Student: The target is a DUF86 domain-containing protein from Spirochaetaceae: MHYNGVVQRKIAMLDDQLLQIEKHISSLSYEEFKDNWLLKSGAERALQVAVEIMIDIAERIIALNNAGPAESAAKAMEKLESLEIIKSAEPYRSMVKFRNIIVHEYEEIDPQIMWDLLQNRLDDFRAFRDELDQVK

The starting design is a 65-residue minibinder: SKELFKYNPNRSDERNATQALAAAVLQFGPLSDKAQKKLKKLVKERGITDLEQLKALYEEVAAAQ

Computed backbone of the complex, before any changes:
């Protein structure tokens, strides 16, 4: 792996974002979450930020490999796969597409959908980080 | 298992279609931008009301993309 200091700093930012989500939101009950406008709004924003950091890391690695730029964030994940930096563009493409949906939606995403992501999908970001650490 | 999508009659068809798309992408996988628009349109036209119906529609739309 040939990370530079910028990529390493972005990875640390992602880890910090995930920790904040877990500490302040994912640790609650669904009943506490579903009716709290501030928590729901904060979760949507925090998730958007986490996906944007993941995209930024991907684009920086593509540039370091002289393989870019990618035409879109979803294509960036495909390019990391083709470079064998990650094993598969999924689930990272799904996360990018989901982020695009919430960015364009002026009404909130249903709390059960957000809650499922917060409870079951944050490890996808950790898997992304872990794949980057394993590249030779 | 929890139902990630169920039609809410107290909301507009457009709002329900957007929630269906969000659930489908998260649960079943990504769609092209064209396929996403098609899914939302068909959710409204066919009156898709739950995750089981949504999965069948997703498979149709994904196969055609």
């Amino acid at each position: 792996m040939h990370y530079n200091g910028v990529v390493q700093r972005k990875i640390a930012m992602l880890d910090d974002q995930l920790l904040q989500i877990e500490k302040h939101i994912s640790s609650l009950s669904y009943e506490e979450f579903k009716d709290n406008w501030l928590l729901k709004s904060g979760a949507e924003r925090a998730l958007q930020v986490a996906v944007e950091i993941m995209i930024d890391i991907a684009e920086r690695i593509i540039a370091l490999n002289n393989a870019g730029p990618a035409e879109s964030a979803a294509k960036a994940m495909e390019k990391l796969e083709s470079l064998e930096i990650i094993k598969s563009a999924e689930p990272y493409r799904s996360m990018v597409k989901f982020r695009n949906i919430i960015v364009h939606e002026y009404e909130e995403i249903d709390p059960q959908i957000m809650w499922d992501l917060l409870q079951n999908r944050l490890d996808d970001f950790r898997a992304f980080r872990d794949e980057l650490d394993q590249v030779k | 298992s929890k139902e990630l999508f169920k039609y809410n009659p107290n909301r507009s068809d457009e709002r329900n279609a957007t929630q269906a798309l969000a659930a489908a992408v998260l649960q079943f996988g990504p769609l092209s931008d064209k396929a996403q628009k098609k899914l939302k349109k068909l959710v409204k036209e066919r009156g898709i009301t739950d995750l089981e119906q949504l999965k069948a529609l997703y498979e149709e739309v994904a196969a055609a993309q």

Where do they meet?

Tutor: The binder's first helix lies against the target's hydrophobic Phe98, Ile101, Ile113 and Leu117 and an acidic loop carrying Glu107, Glu108 and Asp110. Flanking binder residues reach target Asp116 and Lys97. Every structure and every effect on binding here is a computed prediction, not a measurement.

Student: The start is our working design. Does changing its Leu4 to Pro and Leu31 to Ser make it bind more tightly?

Tutor: No, predicted binding is far weaker. Leu4 rested against target Asp116, and Leu31's backbone hydrogen-bonded to target Lys97. The variant cannot be placed reliably, and either mutation could be responsible.

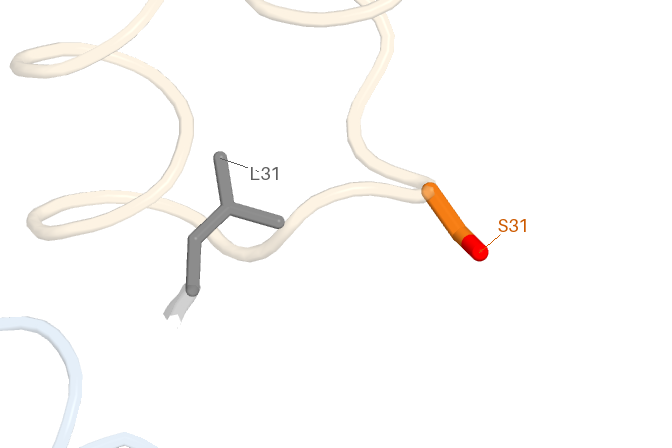
Leu31 to Ser, overlaid on the earlier pose, with the old side chain gray, the new one orange, and no target residue (blue in these close-ups) near enough to draw. Each close-up shows one of several predicted models, with close polar atoms joined by dashes; the text follows the consensus of the predictions, so the two can differ.

Student: Does Arg11 to Tyr raise binding?

Tutor: It is predicted to, and Tyr11 joins the working design. A salt bridge to target Asp110 becomes a hydrogen bond with close packing. Binder Ala22 gains target Ile109 and Ile113, although binder Arg15 loses bonds to the acidic loop. The benefit may come from the helix settling differently.

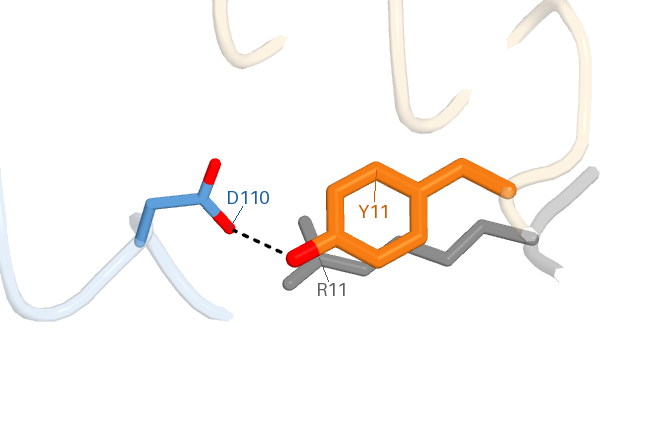
Arg11 to Tyr, with target Asp110.

Student: Could Lys38 to Arg weaken the interaction?

Tutor: Unlikely; it should stay similar, so Lys38 remains. Neither side chain at this second-helix position makes lasting contact with the target.

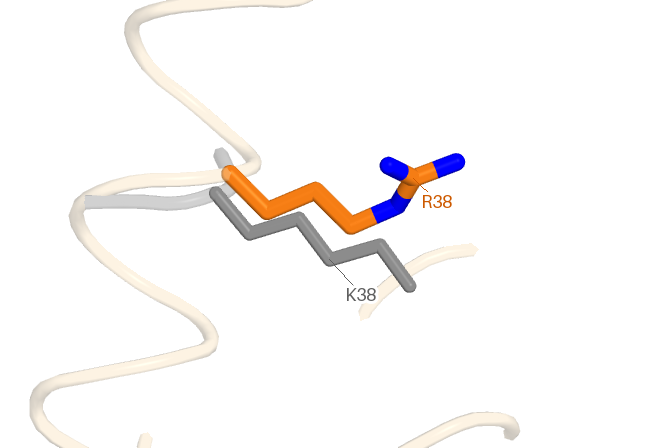
Lys38 to Arg, with no target residue close enough to draw.

Student: How does Asn10 to Asp with Leu51 to Asp compare?

Tutor: It probably outperforms the working design by a wide margin, and both are kept. Neither loop position 10 nor third-helix position 51 steadily touches the target, before or after. Binder Leu26 gains target Asp116, but the contacts hardly explain so large a gain.

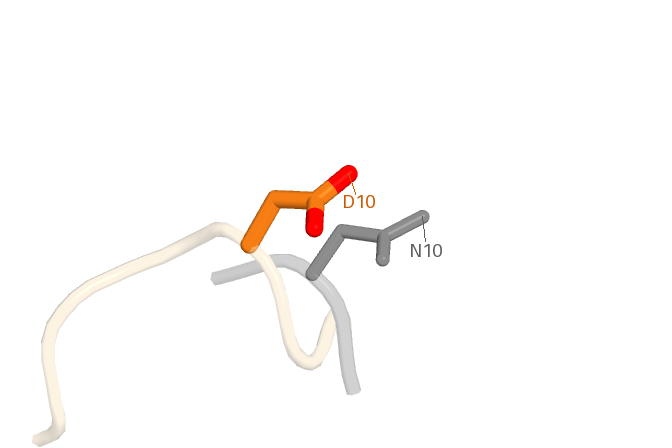
Asn10 to Asp, with no target residue within drawing range.

Student: Is binding tighter with Leu4 to Lys and Ser32 to Asn?

Tutor: No, it is predicted to be far weaker, with no dependable binding arrangement. Leu4 lay against target Asp116 and made a backbone hydrogen bond with target Gln112, while Ser32 only grazed target Lys97. Losing the leucine is the likelier cause, though unproven.

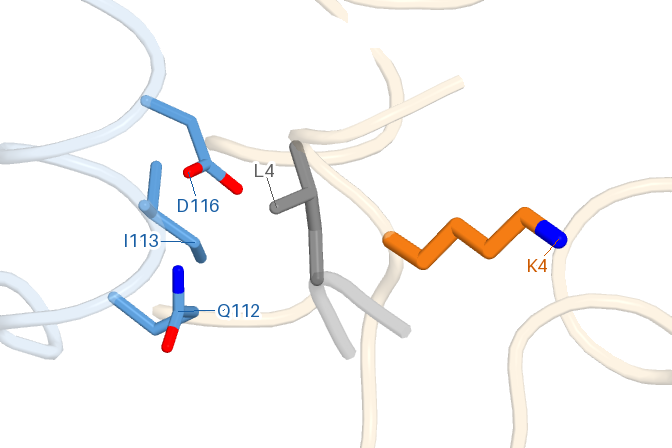
Leu4 to Lys, with target Gln112, Ile113 and Asp116.

Student: Do Gln36 to Glu and Thr49 to Lys raise binding?

Tutor: They are predicted to, and both carry forward. Gln36 brushed target Lys97 and Ile101; Glu36 brushes only the lysine, whose charge may suit it. Position 49 stays out of contact. Binder Leu4 gains target Ile113, while binder Val25 loses target Lys97 and Ile101. Neither mutation can be credited alone.

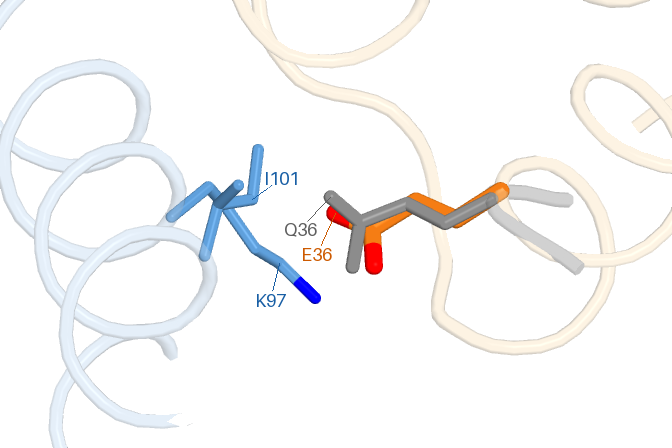
Gln36 to Glu, with target Lys97 and Ile101.

Student: Could Lys2 to Asp with Leu26 to Met weaken the interaction?

Tutor: Yes, it likely weakens it greatly. Lys2's salt bridge to target Asp116 disappears, and aspartate could be repelled there. Met26 retains target Phe98, Leu117 and Arg121 but loses Ile113 and Asp116, so branched leucine may fit better. Either change could matter.

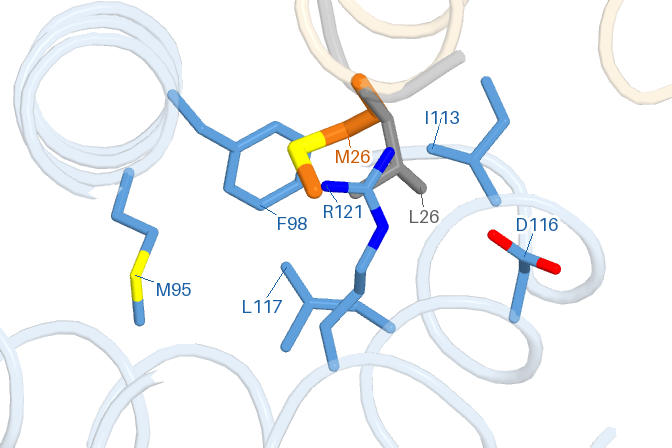
Leu26 to Met, with target Phe98, Ile113, Asp116, Leu117 and Arg121.

Student: How does Arg15 to Gln fare?

Tutor: It probably falls far below the working design. Neutral glutamine still touches target Glu107 but cannot form arginine's salt bridge. Binder Tyr11 also leaves target Asp110, suggesting that arginine helps hold this end against the acidic loop.

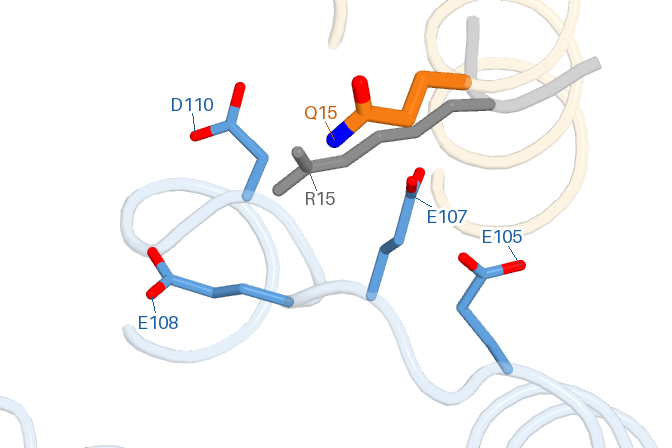
Arg15 to Gln, with target Glu105, Glu107, Glu108 and Asp110.

Student: Does Leu21 to Ala bind more tightly?

Tutor: No, predicted binding is weaker. Leucine sat against target Ile101, which alanine scarcely reaches, and binder Ala22 loses that isoleucine too. Binder Glu36 picks it up, but apparently cannot replace the hydrophobic cover.

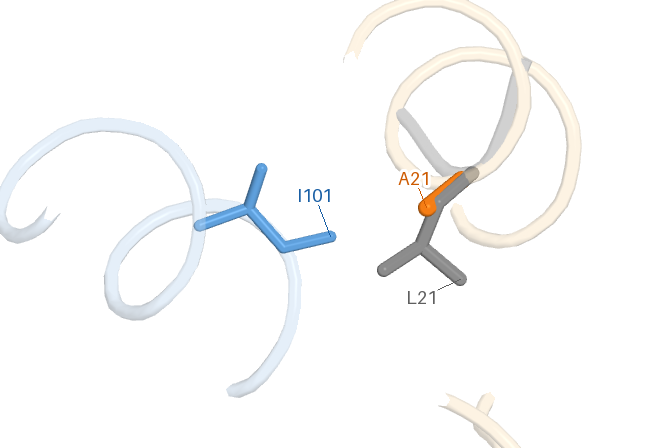
Leu21 to Ala, with target Ile101.

Student: Does Glu3 to Gln raise binding?

Tutor: It doesn't; predicted binding is flat, and Glu3 stays. Both side chains merely skim target Gln112, so the charge seems unimportant.

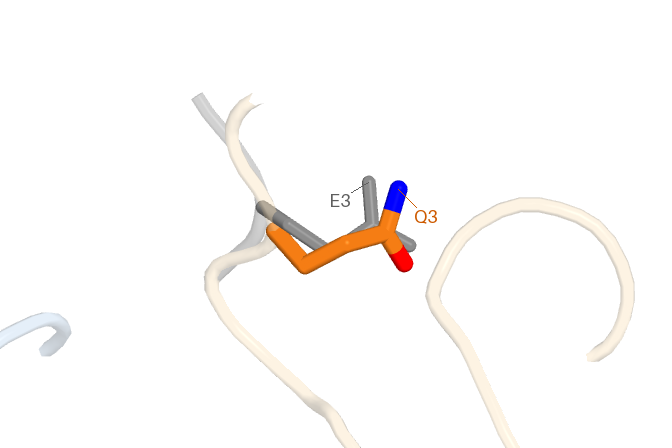
Glu3 to Gln, with no target residue near enough to show.

Student: Could Tyr11 to Ala with Val25 to Ile weaken the interaction?

Tutor: Unlikely; it should stay similar, and neither is adopted. Ala11 gives up target Asp110, but binder Arg15 takes over with a salt bridge there and a hydrogen bond to target Glu108's backbone. The larger Ile25 keeps target Ser94 and adds Lys97. These gains may offset the loss, so tyrosine looks replaceable in this setting.

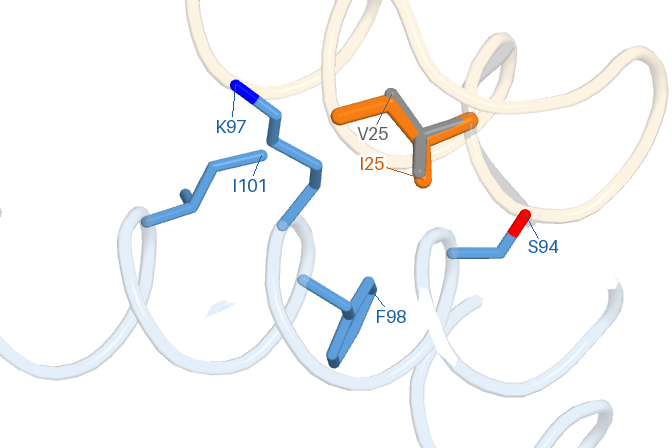
Val25 to Ile, with target Ser94, Lys97, Phe98 and Ile101.

Student: How does Leu4 to Arg with Arg15 to Lys compare?

Tutor: It probably underperforms the working design badly. Leu4 nestled against target Gln112, Ile113 and Asp116; Arg4 only grazes the first two and loses the backbone hydrogen bond. Lys15 touches target Glu107 without a salt bridge. Both ends of this stretch seem loosened, despite new bonds elsewhere.

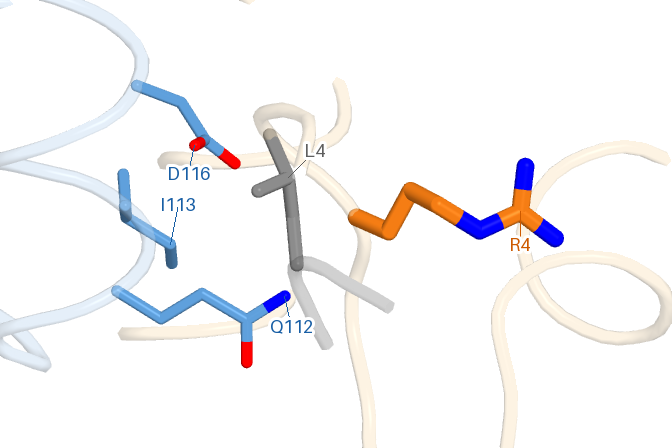
Leu4 to Arg, with target Gln112, Ile113 and Asp116.

Student: Do Lys2 to Gln and Leu26 to Phe give tighter binding?

Tutor: No, predicted binding is much weaker, and the binder has no trustworthy placement. Glutamine lacks the charge that paired with target Asp116, and phenylalanine may crowd leucine's space among target Phe98, Ile113 and Leu117. Their effects cannot be separated.

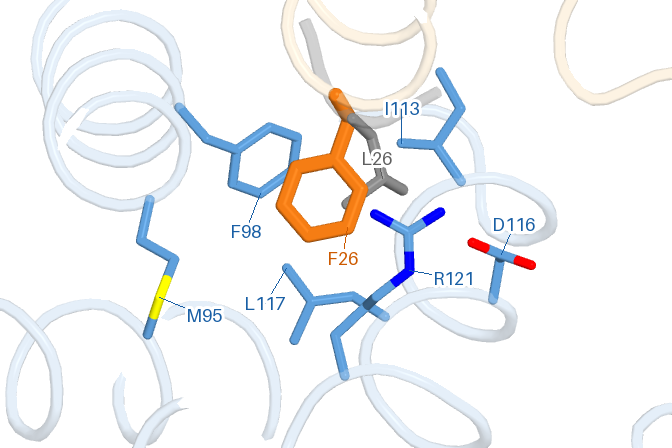
Leu26 to Phe, with target Phe98, Ile113, Asp116, Leu117 and Arg121.

Student: Does Gln19 to Arg raise binding?

Tutor: It doesn't; it is predicted to lower it sharply. Glutamine hydrogen-bonded to the backbone of target Glu108 and Asp110 and lay against target Ile109. Arginine trades these for a salt bridge to Asp110, while binder Tyr11 loses that aspartate. An amide fitted to the loop's backbone seems worth more than opposite charge.

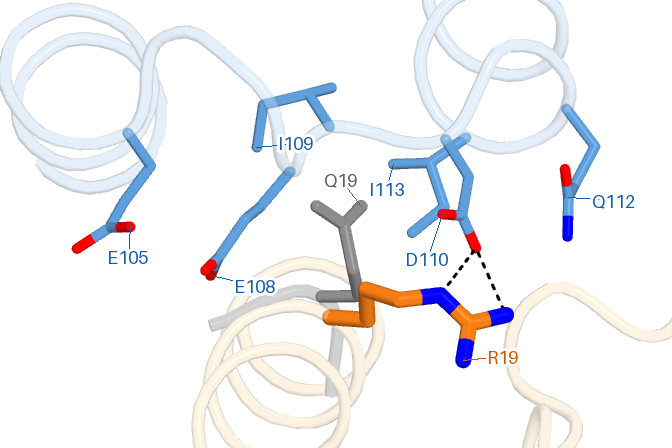
Gln19 to Arg, with target Glu108, Ile109 and Asp110.

Student: Could Lys2 to His with Glu36 to Tyr weaken the interaction?

Tutor: Yes, it likely weakens it a great deal. Histidine, shorter and mostly neutral, loses the salt bridge to target Asp116. Tyr36 meets target Lys97 more fully, but binder Ala22, Ala23 and Leu26 each lose a contact. Lys2 is a recurring suspect, though it has not been changed alone.

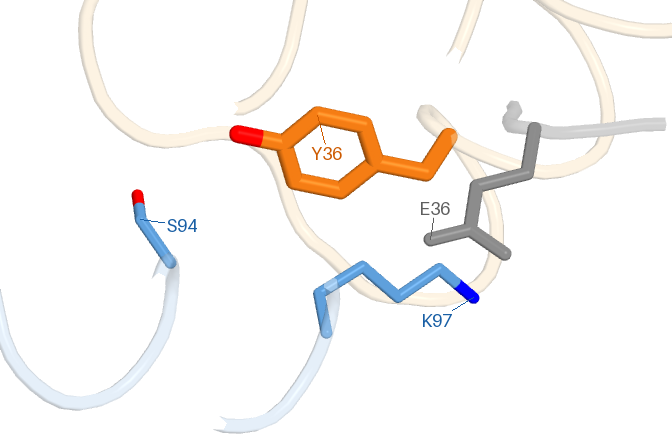
Glu36 to Tyr, with target Ser94 and Lys97.

Student: How does Arg15 to Lys fare by itself?

Tutor: It probably underperforms the working design. Here lysine keeps the salt bridge to target Glu107, yet binder Leu4 loses target Ile113, and binder Leu26 loses packing against target Asp116 and Arg121. The drop is smaller than with glutamine, suggesting that both charge and arginine's longer, broader shape count.

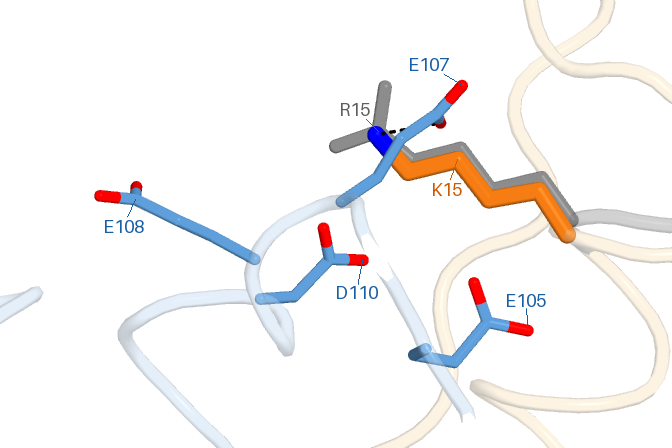
Arg15 to Lys, with target Glu105, Glu107, Glu108 and Asp110.

Student: Is binding tighter with Gln19 to Leu and Leu21 to Phe?

Tutor: No, it is predicted to be far weaker, with no credible docked structure. Leucine's side chain cannot make Gln19's hydrogen bonds to the target loop, and phenylalanine may fit poorly against target Ile101, though its share is unknown.

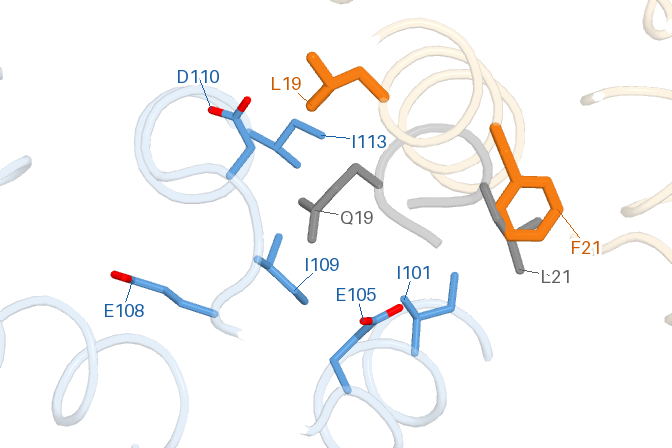
Gln19 to Leu and Leu21 to Phe, with target Ile101, Glu108, Ile109 and Asp110.

Student: Do Arg15 to Ile and Gln19 to Leu raise binding?

Tutor: They don't; predicted binding drops steeply, and the binder's position is again uncertain. Hydrophobic side chains can supply neither the salt bridge to target Glu107 nor the hydrogen bonds to target Glu108 and Asp110, plausibly leaving that loop without polar partners.

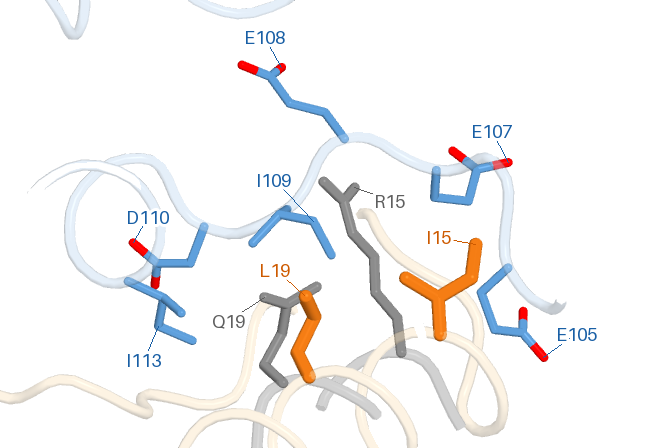
Arg15 to Ile and Gln19 to Leu, with target Glu107, Glu108, Ile109 and Asp110.

Student: Which design comes out best overall?

Tutor: The one carrying Asn10 to Asp, Arg11 to Tyr, Gln36 to Glu, Thr49 to Lys and Leu51 to Asp. It is predicted to bind far better than the start, with a confidently modelled interface: SKELFKYNPDYSDERNATQALAAAVLQFGPLSDKAEKKLKKLVKERGIKDDEQLKALYEEVAAAQ

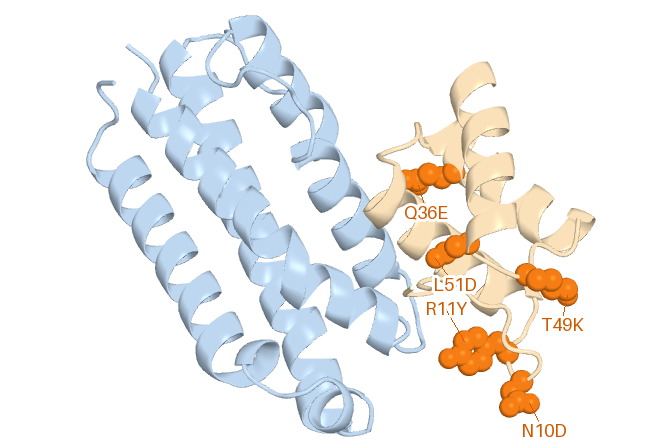
The whole final complex, with the target pale blue, the binder pale orange, and side chains that differ from the start as orange spheres.

Student: So what does this target want from a binder?

Tutor: The predictions favor polar partners for its acidic loop: binder Arg15 at target Glu107, and binder Gln19 at the backbone of target Glu108 and Asp110. Beside these they favor hydrophobic cover, with binder Leu21 on target Ile101 and the small Ala22 and Ala23 against target Ile113. Binder Leu26 among target Phe98, Ile113 and Leu117, and binder Leu4 and Lys2 by target Asp116, also look worth keeping, although those were only changed in pairs.

Binder positions 3 and 38 tolerate similar side chains, and position 11 has some latitude. The favored Asp10, Glu36, Lys49 and Asp51 arrived in pairs and have little or no target contact, so their roles remain unclear. The predictions argue against shrinking Leu21, putting proline or a positive charge at position 4, stripping the charge from position 2, or replacing Arg15 or Gln19, even with a residue whose charge complements the target.